# Shaping a nanobody against prostate and testis expressed protein 4

The target is prostate and testis expressed protein 4 from Hystricomorpha: MGVLAQVRHKQGLDKKGSEKIHTSEHPVKKMYTLLLLSFSLLGLREVRSLRCNTCIYSQQSRCMQGEGFCLAKNDEACATIYYYKSNEHLYSTHMCKYRCKEEHGRRGDLMRVTMCCYKNLCNIA

The starting binder is a nanobody of 125 residues: QVQLQESGGGLVQPGGSLRLSCAASGLTNSIRFMGWFRQAPGKEREFVAMIQWSSGGKDYADSVKGRFTISRDNGKNTVYLQMDSLKPEDTAVYYCAAITLLVSPGGSQRVEFSWGQGTQVTVSS

Predicted complex (target, then binder):
């Protein structure tokens, strides 16, 4: 998957042209080769981004508002925050979350549970 | 998927102590949090204490801080609630709860609450 969309194969530099067979060879070829290697290395260094579901509000395993996705930035994970009253799930929210930690807490009379996951689109409604 | 069995409830005088236990069975490797809720007659079920299974991180309702202590034994899949300095207003049915994480074969995640049957605690002269 590391092939790169950002790598251009278009040779935009005119050069050539000479009937002499060489020989454009050395300086321009070296520079172009180094540019291609540089772009290839940049493309190889592009890390697969973690894709996460987004949803402002979900209930009964369906996103009711704001369905989409995000690309997790550095130090982000896919997250779901579940809101319960007693034993009844009321709604959830789904996002890319900076420094996501599995945790629980309270919001008024609601219990809040945060879960984090690290596979593409793992935070489903 | 997870079954919860409470024990340790009873009748105690104000200022007394009780220790509740809750053993989990079934798909216990899915447990992420365990804890206690209570429900007094005519009131909604309210949060008492929760412990994060992996880290041991604890949280308490304000009304019980300093008097109640939650602890766990991961090897026995058991959570405990030590209740000291009991007051009449602590009278309630105490429910063990587990928050479990269910992971599908595709890697998608869902959180569920599981509840025990409850154990009566009565604080009375």
């Amino acid at each position: 998957m590391g092939v790169l969309a950002q790598v251009r194969h278009k040779q935009g530099l005119d050069k050539k042209g000479s009937e002499k067979i060489h020989t454009s060879e050395h300086p321009v070829k070296k520079m172009y080769t180094l540019l291609l290697l540089s772009f290839s290395l940049l493309g190889l260094r592009e890390v697969r981004s973690l894709r996460c579901n987004t949803c402002i509000y979900s209930q009964q395993s369906r996103c009711m508002q704001g369905e989409g996705f995000c690309l997790a930035k550095n130090d982000e994970a896919c997250a779901t925050i579940y809101y319960y009253k007693s034993n009844e799930h009321l709604y959830s929210t789904h996002m890319c979350k900076y420094r996501c930690k599995e945790e629980h807490g309270r919001r008024g009379d609601l219990m809040r549970v945060t879960m984090c996951c690290y596979k593409n689109l793992c935070n489903i409604a | 998927q997870v079954q919860l069995q409470e024990s340790g409830g009873g009748l105690v005088q104000p200022g007394g102590s009780l220790r509740l236990s809750c053993a989990a069975s079934g798909l216990t490797n899915s447990i992420r949090f365990m804890g206690w809720f209570r429900q007094a007659p005519g009131k909604e079920r309210e949060f008492v204490a929760m412990i994060q299974w992996s880290s041991g991180g604890k949280d308490y309702a304000d009304s019980v801080k300093g008097r109640f202590t939650i602890s766990r034994d991961n090897g026995k899949n058991t959570v405990y609630l030590q209740m000291d300095s009991l007051k009449p207003e602590d009278t309630a049915v105490y429910y063990c709860a587990a928050i479990t994480l269910l992971v599908s074969p595709g890697g998608s995640q869902r959180v569920e609450f599981s509840w025990g049957q409850g154990t009566q605690v009565t604080v009375s002269s």

The site lies mostly on the target's strands. Target Y82, Y84, M111, V113 and M115 offer aromatic and aliphatic surface, target E102, E103, H104 and R106 form a polar stretch, and target C122 and I124 sit in a loop near the C-terminus. The nanobody meets the site with its framework and all three complementarity-determining loops (CDRs).

The structures and binding effects described here are computed predictions, not experimental measurements. Numbering is sequential along each chain and follows no antibody scheme. Residues belong to the binder unless marked as the target's.

## Round 1: M50Q and V111K

M50 in CDR2 rests against target H104 and M111, and V111 in CDR3 against target Y82 and M115. With glutamine and lysine in their places, the variant scores far below the starting design. No reliable pose emerges. Burying polar or charged groups on this largely nonpolar surface is probably costly, though either edit could be responsible.

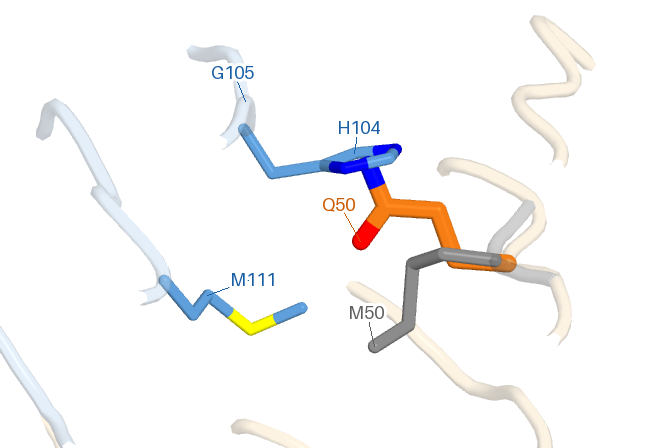
M50Q is laid onto the earlier pose near target H104, G105 and M111, with the old side chain gray, the new one orange and target residues blue. In every panel, a dashed line is a polar contact in that particular model; the text counts only contacts that most of the models share.

## Round 2: I99G and V111I

Both edits fall in CDR3, where I99 touches target V113 and V111 touches target Y82 and M115. The predicted effect is strongly negative, and the binder's placement becomes uncertain. Glycine removes a hydrophobic side chain and may loosen the loop, but this pair alone cannot separate its effect from that of isoleucine.

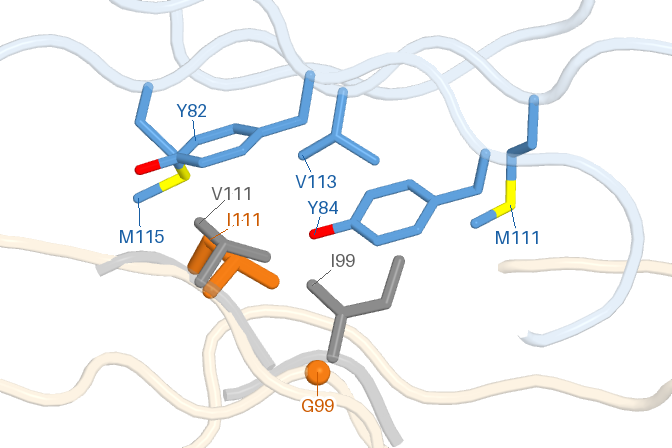
V111I and I99G are shown with target Y82, Y84, M111, V113 and M115.

## Round 3: F33N

The ring of F33 in CDR1 lies across target E102, E103, H104 and M115. Asparagine here is predicted to impair binding severely. The complex has no dependable pose, suggesting that a small amide cannot replace the broad packing surface of the ring.

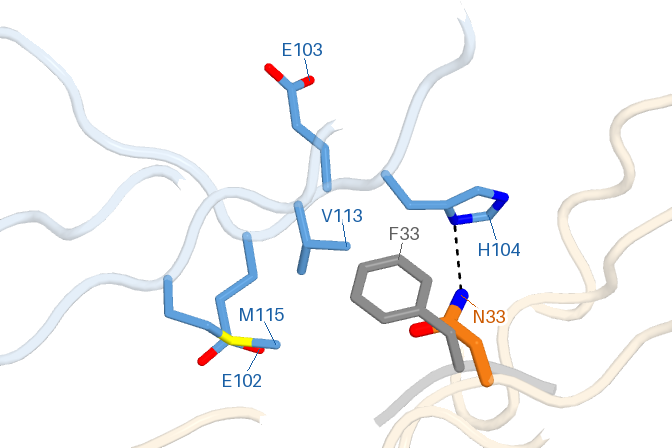
F33N appears beside target E102, E103, H104, V113 and M115.

## Round 4: F113W

F113 in CDR3 sits against target Y84 and M111. The tryptophan variant scores far above the starting design and becomes the best design so far. W113 keeps that packing and adds a hydrogen bond to target Y84. The indole probably suits this spot because it offers both a larger face and an NH donor, which phenylalanine lacks.

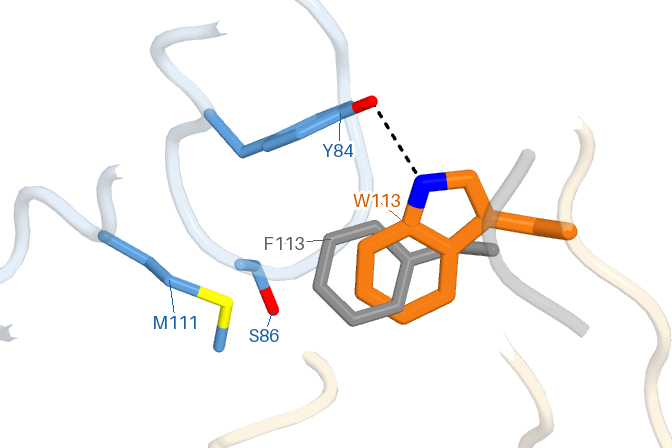
F113W is shown with target Y84, S86 and M111.

## Round 5: M50T

This edit shortens the CDR2 methionine that reaches target H104 and M111. The result falls far below the best design so far. T50 still meets target H104 but loses target M111. A long, flexible, nonpolar side chain seems to fill this space better than a short, branched, polar one.

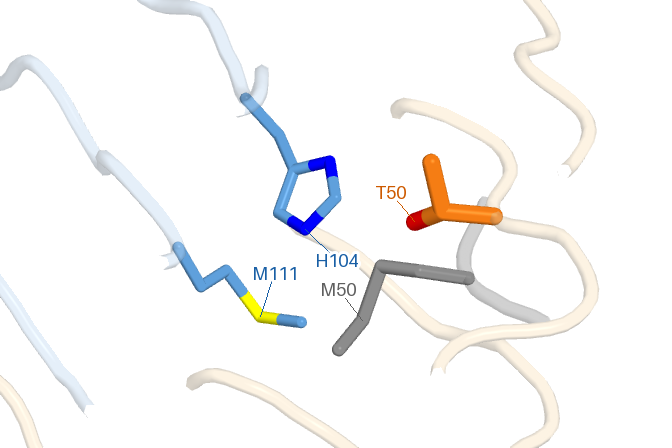
M50T appears next to target H104 and M111.

## Round 6: S54G and G57A

In CDR2, S54 only grazes target E102, as G57 does target H104. Editing both leaves predicted binding about the same, and neither edit is kept. The new residues make no persistent target contact, which fits a peripheral role for these positions.

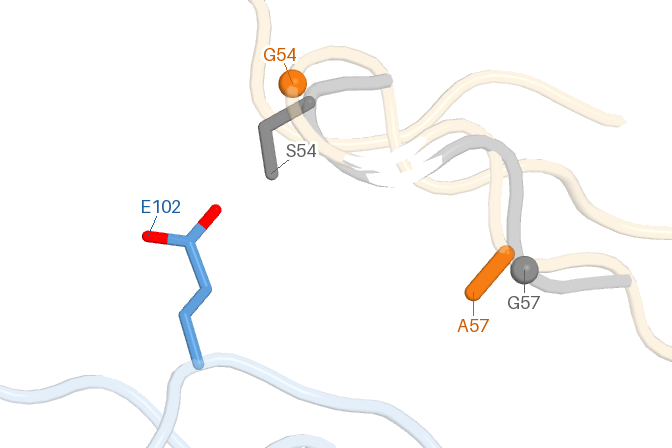
G57A and S54G are drawn with target E102.

## Round 7: S104D and V111I

In CDR3, S104 has no lasting contact with the target, while V111 meets target Y82 and M115. The pair is predicted to improve binding, and both edits are carried forward.

I111 retains the valine's partners and also reaches target V113, while D104 brushes target I124. F33 and L101 give up their packing against target M115. Fuller hydrophobic packing by isoleucine is a plausible cause of the gain, although D104 may contribute. The result also points to I99G as the likelier problem in round 2.

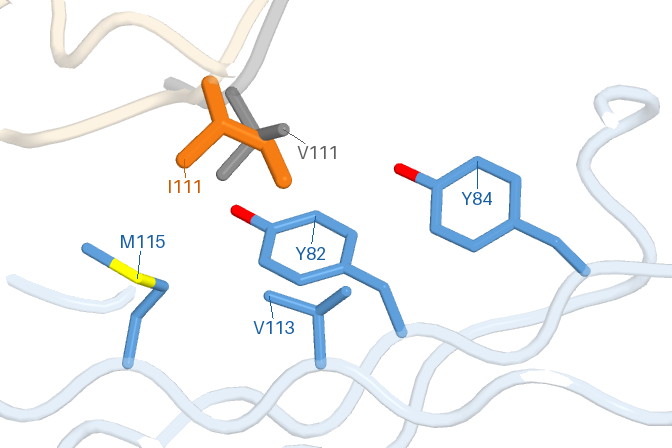
V111I is shown among target Y82, Y84, V113 and M115.

## Round 8: S108D and I111W

S108 in CDR3 leans on target I124, and I111 fits against target Y82, V113 and M115. Aspartate and tryptophan together have a strongly negative predicted effect. No pose can be assigned with confidence. The indole may be too bulky for this space, or the new charge may be poorly suited to a place beside target I124.

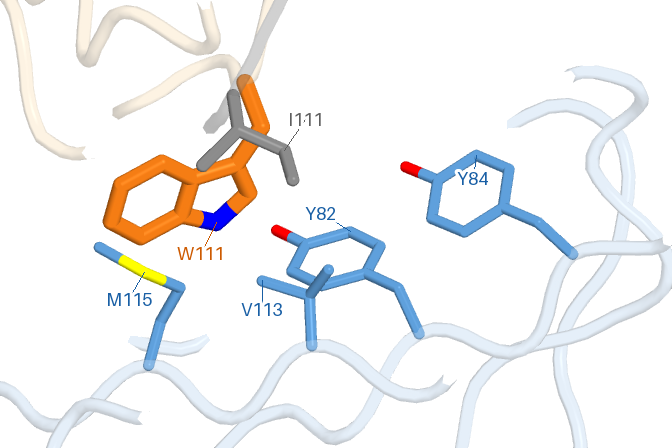
I111W is laid onto the earlier pose with target Y82, Y84, V113 and M115.

## Round 9: F33L and I111P

F33 now covers target E102, E103, H104 and V113, while I111 touches target Y82, V113 and M115. Replacing both gives a variant that scores far below the best design so far.

L33 keeps only target H104, and P111 only target Y82. Elsewhere, R32, F37 and F47 lose packing against target E102, M111 and H104, respectively. Leucine lacks a flat ring and proline constrains the backbone, so either could unsettle the wider interface.

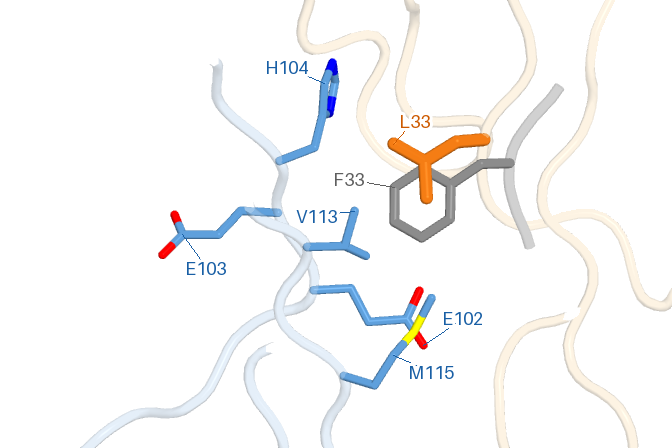
F33L is drawn with target E102, E103, H104, V113 and M115.

## Round 10: L102R and S108G

L102 in CDR3 makes no sustained target contact, and S108 lies against target I124. The predicted effect of the pair is positive, so both edits enter the best design so far.

R102 likewise finds no stable partner, and G108 only skims target C122 and I124. Nearby, R110 gains a hydrogen bond to the backbone of target A125. Glycine may let the loop settle more favorably, but the edited residues' own contacts do not explain the gain, and neither edit can be credited alone.

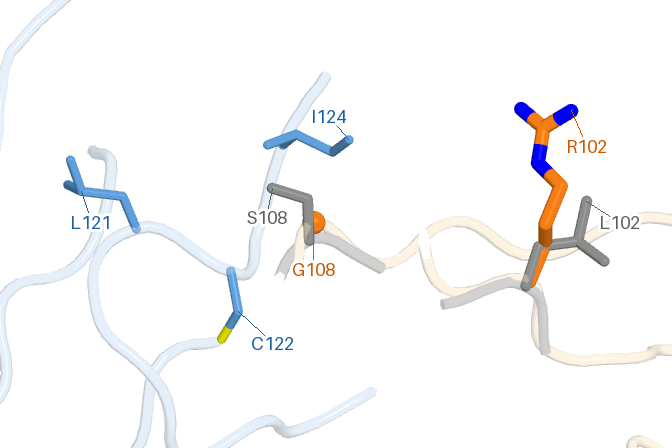
S108G and L102R appear with target L121, C122 and I124.

## Round 11: G108N

Asparagine replaces the glycine that lightly touches target C122 and I124. This single edit is predicted to impair binding. N108 packs against target I124, but I111 loses target V113. A larger, less flexible residue may reshape CDR3, gaining contact at the edge at the expense of hydrophobic packing on the strand.

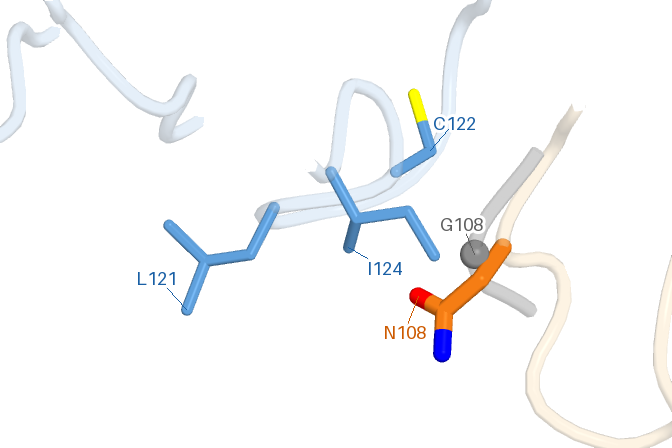
G108N is shown beside target L121, C122 and I124.

## Round 12: F33V and G108V

Valine replaces both F33, which spans target E102, E103, H104 and V113, and G108, which grazes target C122 and I124. The variant scores far below the best design so far and has no well-defined pose. Earlier single edits make both changes suspect, since one removes the aromatic ring and the other probably stiffens CDR3.

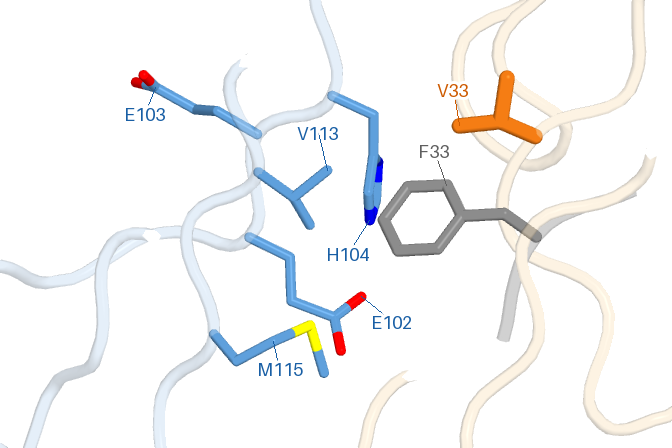
F33V appears with target E102, E103, H104, V113 and M115.

## Round 13: Q109W and I111V

Q109 in CDR3 touches target C117 and forms a backbone-to-backbone hydrogen bond with target C122. I111, lying against target Y82, V113 and M115, reverts to valine. Together the edits are predicted to impair binding greatly.

W109 preserves the glutamine's contacts, while V111 loses target V113. D104 gains packing on target I124 and R110 a hydrogen bond to target S61, evidently without compensating. The lost aliphatic contact echoes round 11, although the bulk of W109 may also carry a cost.

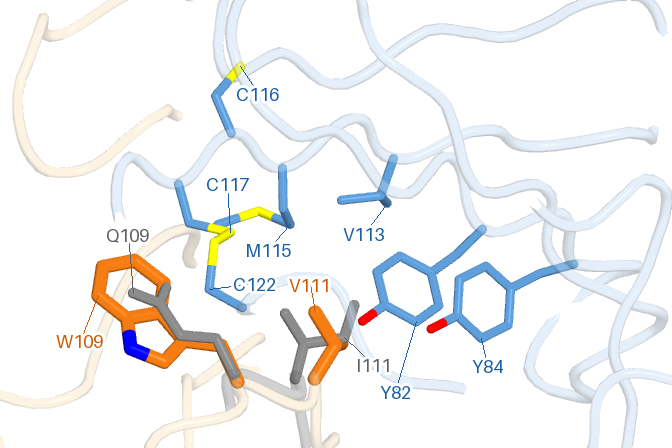
Q109W and I111V are shown with target Y82, V113, M115, C117 and C122.

## Round 14: R110I

R110 in CDR3 rests on target I124 and hydrogen-bonds to the backbone of target A125. The isoleucine variant scores level with the best design so far and is not adopted. I110 makes only glancing contact with target Y82 and A125, so the arginine's hydrogen bond appears dispensable and is a doubtful explanation for round 10.

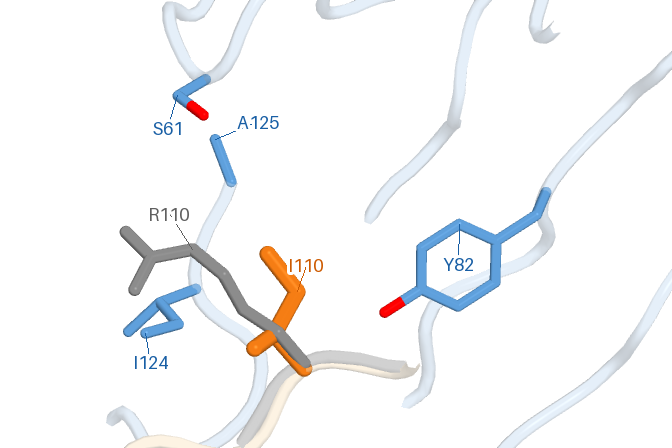
R110I is drawn with target S61, Y82, I124 and A125.

## Round 15: L101V and R110Y

L101 in CDR3 brushes target M115, while R110 engages target I124 and A125. The predicted effect is about neutral, and the best design so far stands.

V101 still brushes target M115, and Y110 lightly meets target Y82 and I124. Hydrogen bonds appear between Q109 and the backbone of target C116, and between the I111 backbone and target Y82. These may offset the lost contacts, or both positions may simply be tolerant.

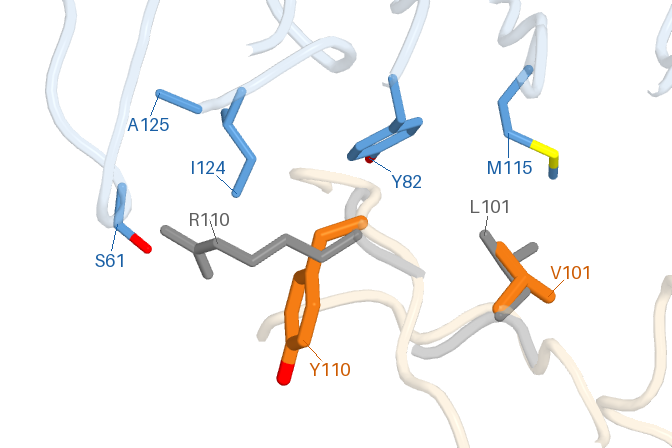
R110Y and L101V appear with target S61, Y82, M115, I124 and A125.

## Round 16: R32T and L101F

R32 in CDR1 lies along target E102 and M115 and forms a salt bridge with the glutamate, while L101 just reaches target M115. With threonine and phenylalanine, the design scores far below the best design so far.

Both new residues contact target M115, but the salt bridge disappears and the binder shifts. Q109 trades target C117 and C122 for target T80, Y82 and N123, and R110 leaves target I124. Either the lost charge pair or crowding by the new ring could drive the movement.

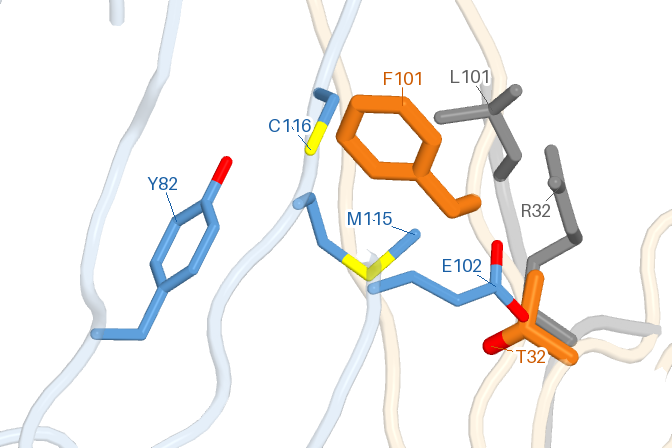
R32T and L101F are shown with target Y82, E102, M115 and C116.

## Round 17: R32G and F33Y

These edits alter neighbors in CDR1. R32 pairs with target E102 and touches target M115, and F33 covers target E102, E103, H104 and V113. The predicted effect is strongly negative.

Y33 exchanges target V113 for target M115 and hydrogen-bonds to the backbones of target E103 and H104, while G32 scarcely meets target E102. F47 and M50 lose target H104, and E44 approaches the like-charged target D109. D59 gains a salt bridge to target R106, and the I111 backbone a hydrogen bond to target Y82. Loss of R32, shared with round 16, is a likely cause, but tyrosine's own effect is unresolved.

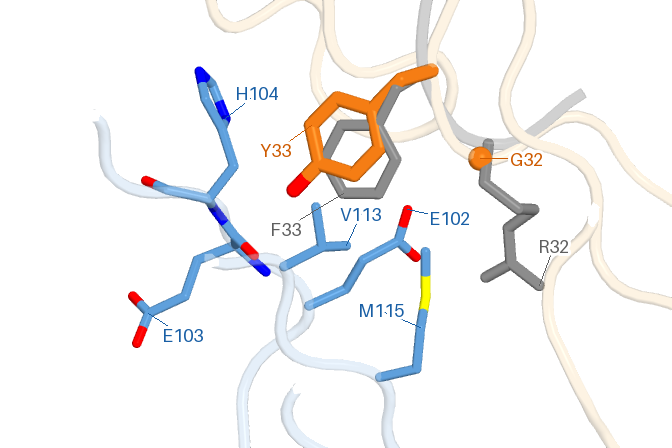
F33Y and R32G are drawn with target E102, E103, H104, V113 and M115.

## Round 18: D59L and G108S

D59 in CDR2 touches and hydrogen-bonds to target H104, while G108 skims target C122 and I124. Predicted binding is essentially unchanged, and the edits are not kept.

L59 gives up the hydrogen bond but lies along target H104, G105 and R106, and S108 meets target I124. F37 moves from target M111 to target S86 and N87, while M50 regains target M111. F47 loses target H104, and R110 its bond to target A125. The gains and losses may roughly cancel.

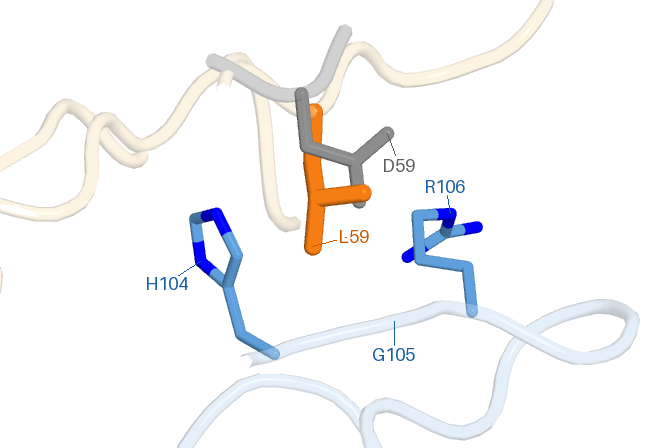
D59L appears beside target H104, G105 and R106.

## The final design

The best design overall comes from round 10. It carries L102R, S104D, S108G, V111I and F113W, all in CDR3, and scores far above the start, with a confidently predicted interface.

Its sequence is: QVQLQESGGGLVQPGGSLRLSCAASGLTNSIRFMGWFRQAPGKEREFVAMIQWSSGGKDYADSVKGRFTISRDNGKNTVYLQMDSLKPEDTAVYYCAAITLRVDPGGGQRIEWSWGQGTQVTVSS

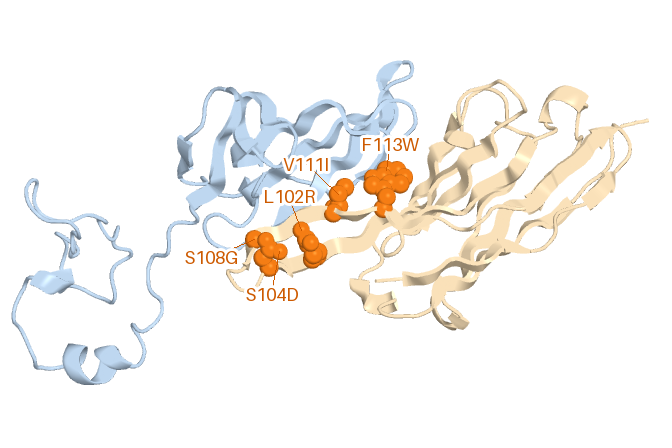
The whole final complex is shown with the target pale blue, the binder pale orange and side chains that differ from the start as orange spheres.

## What this target wants from a binder

The predictions favor closely fitted hydrophobic side chains against the target's strands. The clearest case is tryptophan at binder position 113, which packs against target Y84 and M111 and hydrogen-bonds to the tyrosine. Isoleucine at 111 appears well sized for target Y82, V113 and M115, although it is only tested alongside other edits. Isoleucine at 99 also seems worth retaining.

Along target E102 to H104, the predictions favor phenylalanine at binder position 33, methionine at 50 and probably a salt-bridging arginine at 32. Framework F37 and F47 add packing on target M111. Near the target's C-terminus, a very small residue at 108, preferably glycine, suits the loop in which Q109 bonds to the backbone of target C122. Binder position 110 tolerates varied side chains, and 54, 57 and 59 also appear to allow change.

The predictions argue against removing the ring at 33, placing a short or polar residue at 50, or going larger than serine at 108. Paired edits also caution against losing R32 and against lysine, tryptophan or proline at 111. In these models, extra contacts elsewhere do not make up for disturbing the positions that carry the interface.